# Shaping a nanobody against the FAD assembly factor SdhE

The surface this nanobody covers is mostly helical and rich in acidic side chains, with nonpolar residues scattered among them. It belongs to SdhE, an FAD assembly factor from Rhodobacterales.

Target sequence: MSGIPYDQLKETPGAHAGETPEHRVKRLAMRSMRRGIKEMDIILTRYADDHLEDMSADELDLYEALLGENDQDLYQWVSGQQDAPEALSELISRIANHMQSR

Starting nanobody sequence: QVQLQESGGGLVQAGGSLRLSCAASGTEVSRNNMGWYRQAPGKEREFVATIKISGKTNYADSVKGRFTISRDNAKNTVYLQMNSLKPEDTAVYYCAVLSGFGASDVLAPKYWGQGTQVTVSS

This is the structural model for those sequences.
């Protein structure tokens, strides 16, 4: 996961100055549940509830980069209507599988 | 390239103690969820302990109260303090870097160390 070309994504991920891992998880959980599309709100809330506290720093960086994408694109990727960008494709696949297994 | 090197194993009498070390390179223990696993002869590798980047820990029921996982970020090392050792603790002990992107809601090992033998005599 490290070495992702973040300059090709909408957002540069990373912990804020002085932010603990616990505070970062809470911040990203908030962003997961406050989406512009109801489907993405549900999908990302469920994924974050199950996985966010178990992510490494690099995994949190990737998840944060995903949260920087617009919700219509995210939904098209998760539902399989469009291919995800290579940098996000494995994570999008895991989110899609998580949605289907629930 | 991530490498994990366990040390501190050996022969100890039941009731004794050992401290295992896991020195990491190619990654930082402060940025990863880390774990200890063990494998006795003829058995599958089993979970022993985890420490998350937050510092939260979790233990297998069989070792709770006897084993403690910890880390020293400055030395880039994870430890497993094993007290009140029993013959059934005899195994090769492995350090692992864990992923939160596993297929289940359980942390999944991503990189493994080479292992260190712990033998507890009765």
């Amino acid at each position: 996961m490290s070495g992702i070309p973040y300059d090709q994504l909408k957002e540069t991920p990373g912990a804020h100055a002085g932010e603990t891992p616990e505070h970062r998880v809470k911040r990203l959980a908030m962003r997961s549940m406050r989406r512009g599309i109801k489907e993405m709100d549900i999908i990302l809330t469920r994924y974050a509830d199950d996985h966010l506290e178990d992510m490494s720093a690099d995994e949190l960086d990737l998840y944060e980069a995903l949260l920087g994408e617009n919700d219509q694109d995210l939904y098209q990727w998760v539902s399989g209507q469009q291919d995800a960008p290579e940098a996000l494709s494995e994570l999008i696949s895991r989110i899609a599988n998580h949605m289907q297994s629930r | 390239q991530v490498q994990l090197q366990e040390s501190g194993g050996g022969l100890v009498q039941a009731g004794g103690s050992l401290r295992l070390s896991c020195a990491a390179s190619g990654t930082e223990v402060s940025r990863n969820n880390m774990g200890w696993y063990r494998q006795a002869p003829g058995k599958e590798r089993e979970f022993v302990a985890t420490i998350k980047i937050s510092g939260k820990t979790n233990y297998a029921d069989s070792v709770k109260g006897r084993f403690t996982i910890s880390r020293d970020n400055a030395k880039n090392t994870v430890y497993l303090q094993m007290n009140s050792l029993k013959p059934e603790d005899t195994a090769v002990y492995y350090c692992a870097v864990l992923s939160g992107f596993g297929a289940s809601d359980v942390l999944a090992p991503k990189y493994w160390g080479q292992g260190t033998q712990v033998t507890v005599s009765s």

All structures here are computed, as is every verdict on whether binding rises, falls or holds; nothing is measured. Numbering runs sequentially along each chain and follows no antibody scheme. Mutations are always in the binder, and each candidate is built from and compared with the baseline, the best design so far.

## The three loops on the acidic face

Arginine in place of Asn32, leucine in place of Ile53 and isoleucine in place of Leu107 are together predicted to lower affinity sharply. In the baseline, Asn32 of CDR1 grazes the target's Ser56, Ile53 of CDR2 rests on its Pro21 and Ser56, and Leu107 of CDR3 lies against its Asp54. The candidate cannot be placed reliably, leaving the cause unresolved.

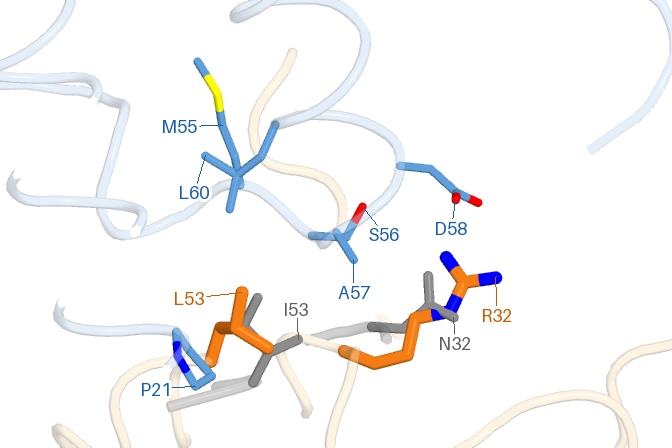
Leucine at 53 and arginine at 32 near the target's Pro21, Ser56 and Ala57, with old side chains gray, new ones orange and target residues blue. Here and below, any dashes link polar atoms that lie close in one sampled model; some don't hold up in repeat predictions, and the text doesn't count them.

With leucine in place of Gly102 and aspartate in place of Ser104, the binder should bind less avidly than the baseline. These CDR3 positions go from marginal contact to backbone hydrogen bonds with the target's Arg94 and His51, respectively. Those gains do not explain the decline.

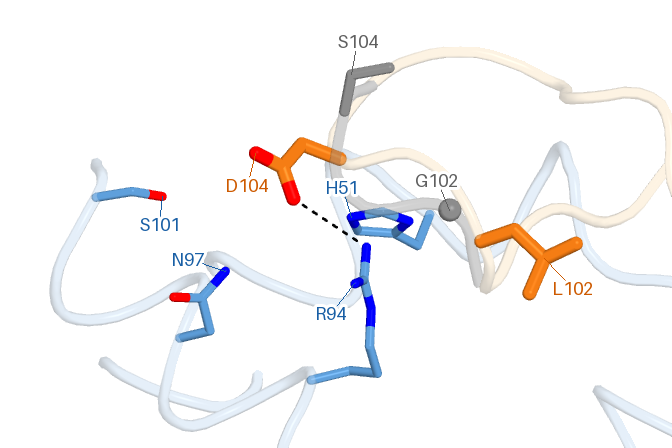
Leucine at 102 and aspartate at 104 near the target's His51 and Arg94.

According to the model, tyrosine in place of Arg31 likely diminishes binding. Tyrosine preserves the packing and backbone hydrogen bond with the target's Ala57, but gives up the salt bridges to its Asp58 and Asp61. This acidic patch appears to reward positive charge.

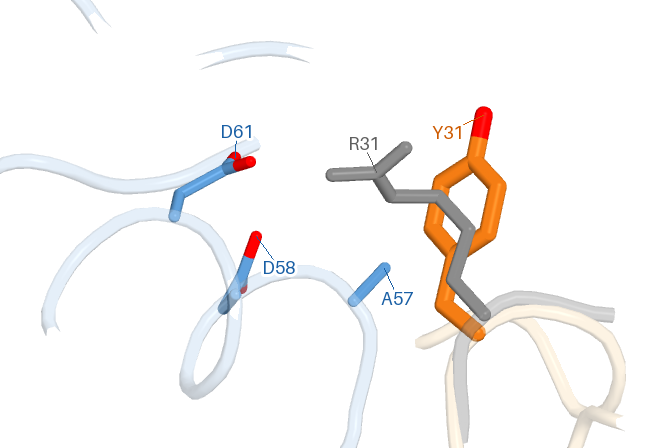
Tyrosine at 31 beside the target's Ala57, Asp58 and Asp61.

Serine in place of Arg31 with arginine in place of Ile53 lowers predicted affinity greatly. No dependable complex emerges. Serine cannot replace the salt bridges, and arginine brings charge to a site that packs against the target's Pro21, so either could contribute.

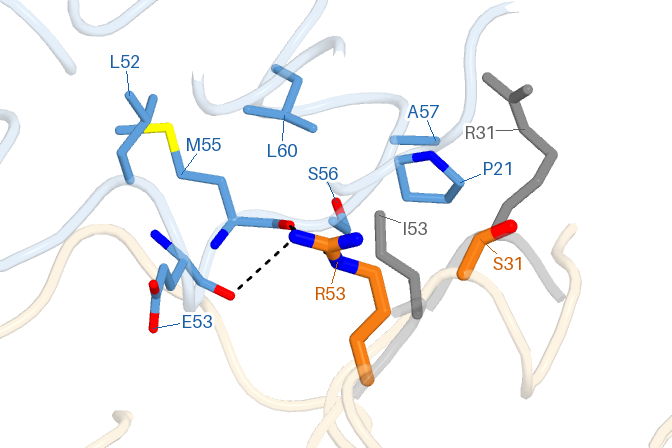
Serine at 31 and arginine at 53 near the target's Pro21, Ser56 and Ala57.

A candidate with tyrosine in place of Ser99 and glycine in place of Ala103 should bind far less avidly. Ser99 donates or accepts hydrogen bonds through its small hydroxyl side chain and here pairs with the target's Glu59, while Ala103 has no stable contact. The new binding geometry is uncertain, though a bulky ring or a looser loop might disturb CDR3.

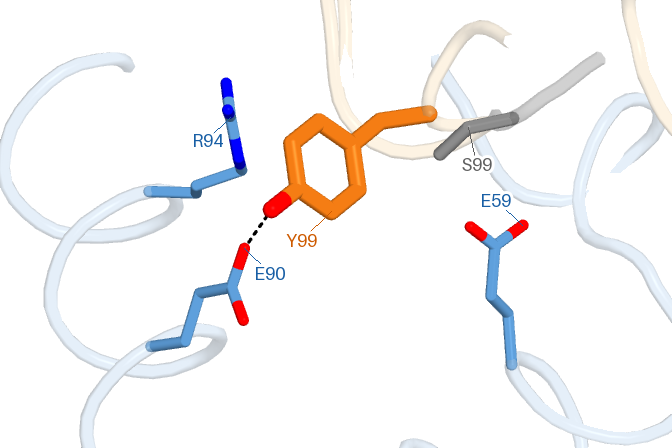
Tyrosine at 99 near the target's Glu59, Glu90 and Arg94.

Arginine in place of Leu107 likely weakens binding in the model. It stays against the target's Asp54 and adds a salt bridge there, while the binder's Lys52 gains one with the target's Glu53. However, the binder's Ile53 leaves the target's Ser56, suggesting that the added charge pairs come at a cost in fit.

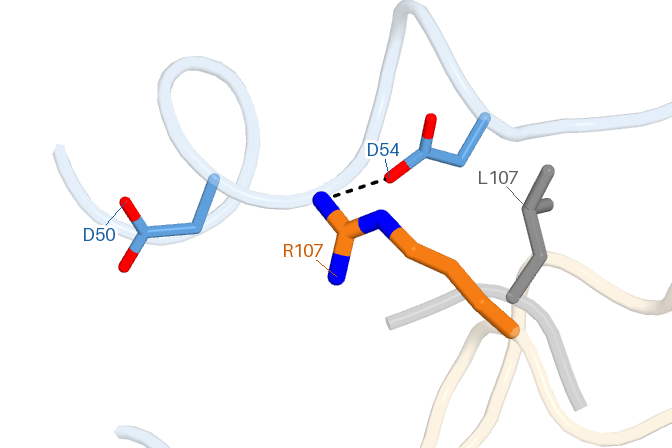
Arginine at 107 near the target's Asp50 and Asp54.

## The CDR2 edge and the CDR3 center

Relative to the baseline, threonine in place of Ser54 raises predicted affinity. Serine scarcely reaches the target's Pro21 and Glu22, whereas threonine nestles against both, probably thanks to its extra methyl group. In CDR3, Gly102 gains a backbone hydrogen bond to the target's Arg94 and Gly100 loses one to its His51. This candidate becomes the baseline.

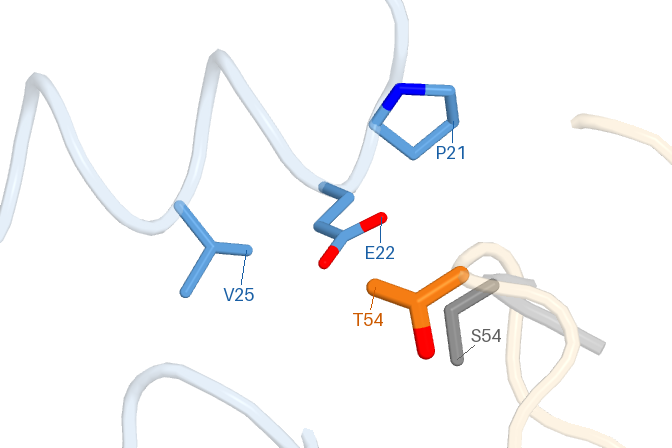
Threonine at 54 beside the target's Pro21, Glu22 and Val25.

With valine in place of Ile53, arginine in place of Gly100 and proline in place of Ser104, the binder should bind less avidly. Valine keeps isoleucine's partners, and proline makes no lasting contact. Arginine hydrogen-bonds to the target's Tyr47, lies along its His51, Asp54 and Met55, and pairs with its Glu59. Yet it also approaches the target's positive Arg94, and backbone hydrogen bonds from binder positions 100 and 102 disappear, which may outweigh the gains.

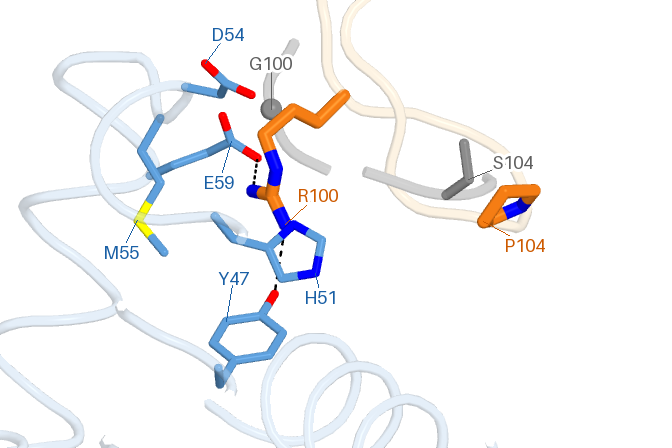
Arginine at 100 and proline at 104, with the target's Tyr47, His51, Asp54, Met55 and Glu59.

By the model's account, glycine in place of Asn33 with leucine in place of Ser104 likely has little effect on binding. Asn33's hydrogen bond to the backbone of the target's Asp54 vanishes, and leucine finds no partner. The binder's Gly100 regains its bond to the target's His51 as Gly102 loses its own to Arg94. Asn33 seems dispensable in this combination, but the baseline stays.

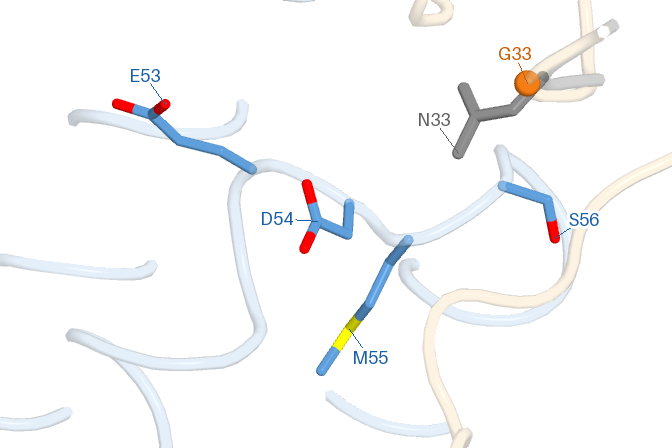
Glycine at 33 near the target's Glu53, Asp54, Met55 and Ser56.

Leucine in place of Ser99 is predicted to lower affinity. Lacking a hydroxyl, it cannot hydrogen-bond to the target's Glu59. The binder's Phe101 backbone picks up that residue, but Gly100 loses its backbone bond to the target's Asp54. A small polar side chain probably helps seat the loop.

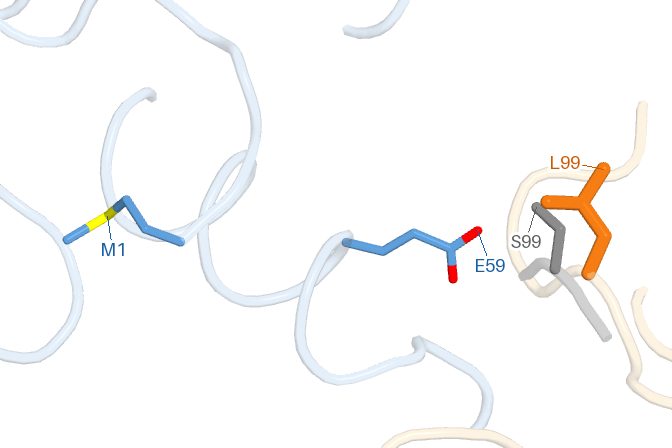
Leucine at 99 near the target's Glu59.

The binder with arginine in place of Lys52 and proline in place of Gly102 should bind less avidly. The salt bridge from 52 to the target's Asp54 survives, as does the backbone bond from 102 to its Arg94, so the contacts offer no explanation.

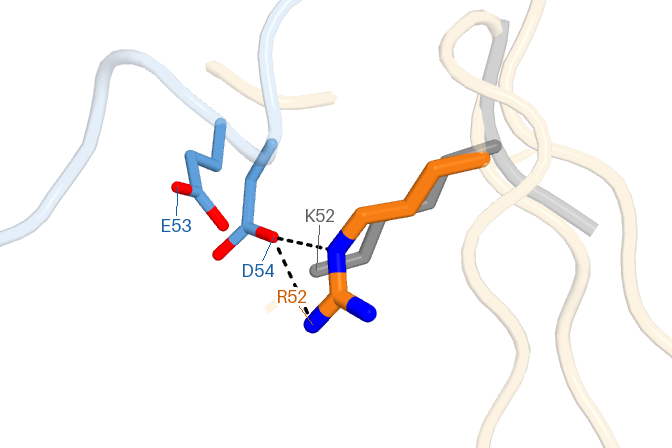
Arginine at 52 beside the target's Glu53 and Asp54.

In the model, aspartate in place of Asn33, leucine in place of Phe101 and leucine in place of Ser104 likely diminish binding severely. No trustworthy placement is found. The baseline's Phe101 lies against the target's Met55, Glu59, Leu91 and Arg94, a site leucine may fill poorly. Aspartate also brings negative charge toward the target's Asp54. Leucine at 104, tolerated earlier, is a less likely cause.

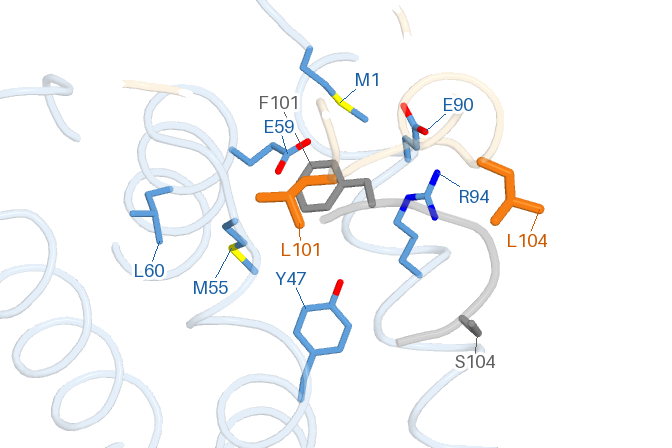
Leucines at 101 and 104, laid onto the baseline's pose, with the target's Met55, Glu59 and Arg94.

Tyrosine in place of Phe101, arginine in place of Gly102 and proline in place of Asp105 together reduce predicted affinity. Tyrosine keeps the target's Glu59 and Arg94 but loses its Met55 and Leu91, perhaps because a hydroxyl suits these nonpolar neighbors poorly. Backbone bonds from binder positions 101 and 102 to Arg94 go, as does Gly100's to the target's Asp54, and proline lacks even aspartate's faint contacts.

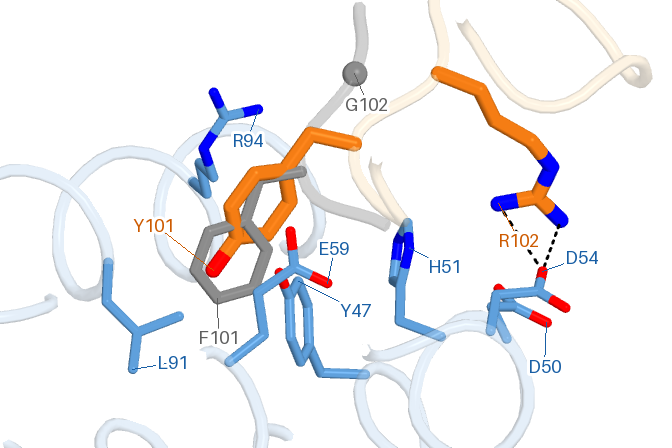
Tyrosine at 101 and arginine at 102 near the target's His51, Glu59, Leu91 and Arg94.

## The flanks of CDR3 and CDR2

With arginine in place of Ser104, methionine in place of Leu107 and glycine in place of Ala108, the binder should bind more avidly. Methionine leans on the target's Asp54 just as leucine does, and the other new residues have no persistent partner. The contacts neither explain the gain nor single out a mutation, and all three are carried forward.

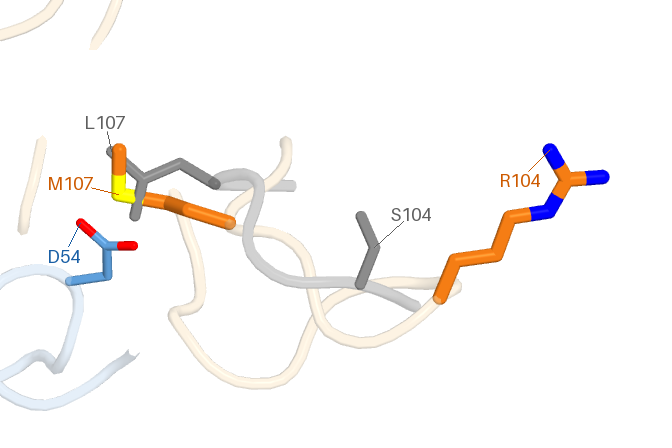
Methionine at 107 and arginine at 104, with the target's Asp54.

Glycine in place of Lys52 with histidine in place of Gly100 likely diminishes binding greatly, the model indicates. The target's Asp54 loses both its salt bridge to 52 and its backbone bond to 100, although histidine keeps the backbone bond to its Glu59. The binder's Gly102 also releases the target's Arg94. Loosening both loops around Asp54 plausibly accounts for the drop.

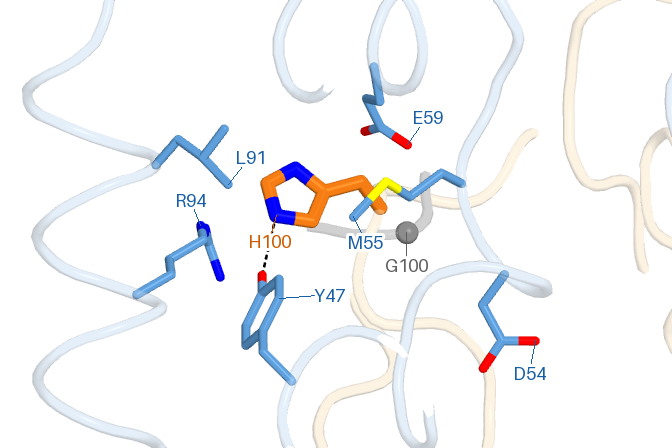
Histidine at 100 near the target's Tyr47, Asp54, Met55 and Glu59.

Tyrosine in place of Thr54 lowers predicted affinity steeply. It retains contact with the target's Pro21 and Glu22 and even reaches its Glu53, forming a hydrogen bond. The contacts alone do not account for the result, though the ring may be too large to sit comfortably here.

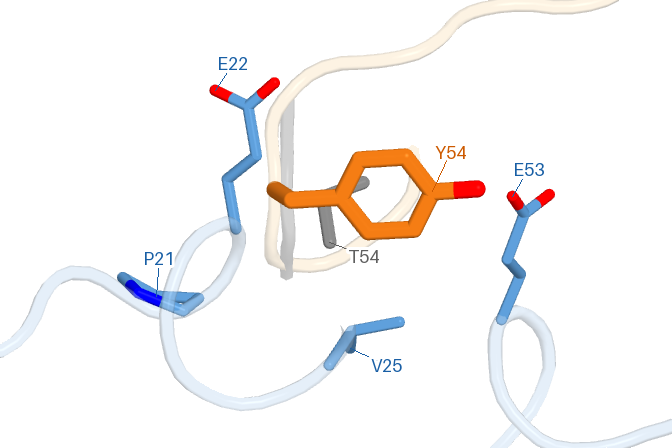
Tyrosine at 54 near the target's Pro21, Glu22, Val25 and Glu53.

A candidate with serine in place of Thr54, proline in place of Ala103 and leucine in place of Met107 should bind much less avidly. Serine withdraws from the target's Pro21 and Glu22, undoing an established gain, while leucine still meets its Asp54. Proline has no steady partner but may reshape CDR3, where Asp105 loses a hydrogen bond to the target's His51.

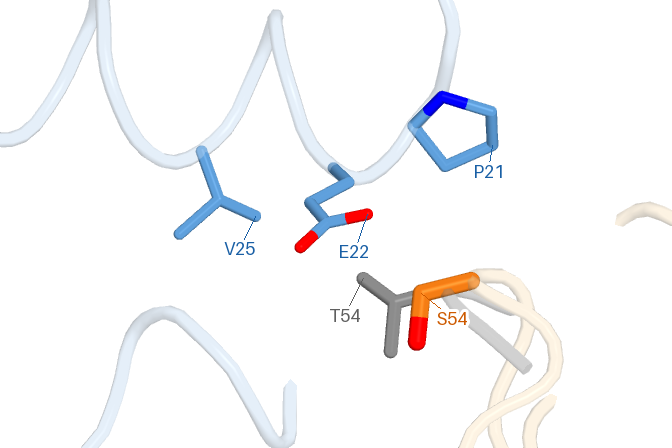
Serine at 54 beside the target's Pro21, Glu22 and Val25.

## The CDR3 tip between the target's His51 and Arg94

From the model, asparagine in place of Gly100 with threonine in place of Gly102 likely enhances binding. Asparagine gives up glycine's backbone bond to the target's Asp54 but keeps the one to its Glu59, hydrogen-bonds to its His51, and fits against His51, Asp54 and Met55. Threonine retains the backbone bond to the target's Arg94. The binder's Phe101 and Asp105 lose packing with Met55 and His51, respectively. A compact, neutral amide may suit this space, although neither mutation is tested alone. Both enter the baseline.

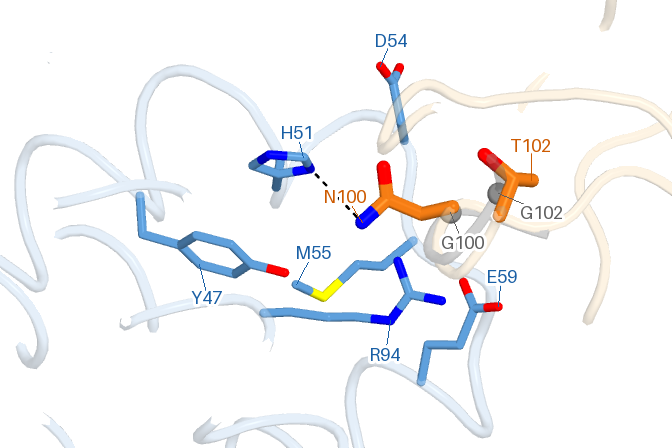
Asparagine at 100 and threonine at 102 among the target's His51, Asp54, Met55, Glu59 and Arg94.

Leucine in place of Ile53, glycine in place of Asn100 and glycine in place of Thr102 are predicted to lower affinity. Leucine extends its packing to the target's Ala57, and the glycines restore the earlier CDR3 contacts. Asparagine's side-chain contacts vanish, however, along with a salt bridge from the binder's Asp105 to the target's Arg94. The result is consistent with a benefit from the Asn100 and Thr102 pair, though leucine may share responsibility.

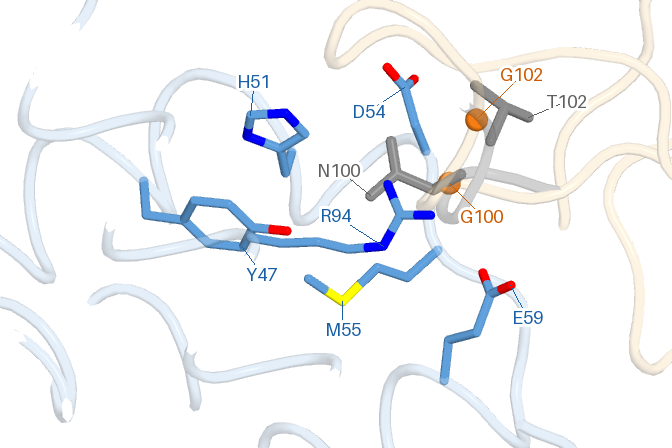
Glycines at 100 and 102 among the target's His51, Asp54, Met55, Glu59 and Arg94.

## The whole interface

The best design carries Thr54, Asn100, Thr102, Arg104, Met107 and Gly108. It has a confidently modelled interface and is predicted to bind far better than the starting nanobody.

Final sequence: QVQLQESGGGLVQAGGSLRLSCAASGTEVSRNNMGWYRQAPGKEREFVATIKITGKTNYADSVKGRFTISRDNAKNTVYLQMNSLKPEDTAVYYCAVLSNFTARDVMGPKYWGQGTQVTVSS

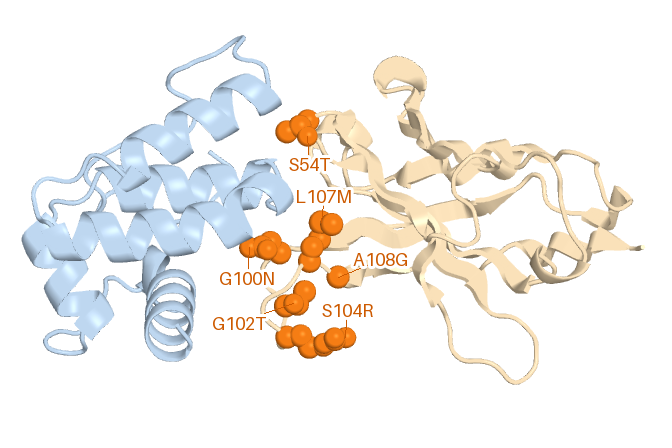
The final complex, with the target pale blue, the binder pale orange and side chains that differ from the start as orange spheres.

The predictions favor a binder that meets the target's acidic residues with well-placed positive charges: Arg31 for Asp58 and Asp61, Lys52 for Asp54, and the unvaried Lys56 for Glu53. Near the target's Pro21 they favor compact branched side chains, isoleucine at 53 and threonine at 54, where serine seems too small and tyrosine too large.

In CDR3, they favor a small hydroxyl at 99 for the target's Glu59, asparagine at 100 by its His51 and Met55 (paired with threonine at 102), and phenylalanine at 101 against its Leu91 and Arg94. Aspartate at 105 links the target's His51 and Arg94, and an uncharged side chain at 107 covers its Asp54. They disfavor losing the charge at 31, bulk at 54 or 99, and arginine at 107. Arginine at 100 or 102 and prolines within CDR3 also look unpromising, though they appear only in combinations. Extra contacts alone are an unreliable guide, since several candidates gain them while losing predicted affinity.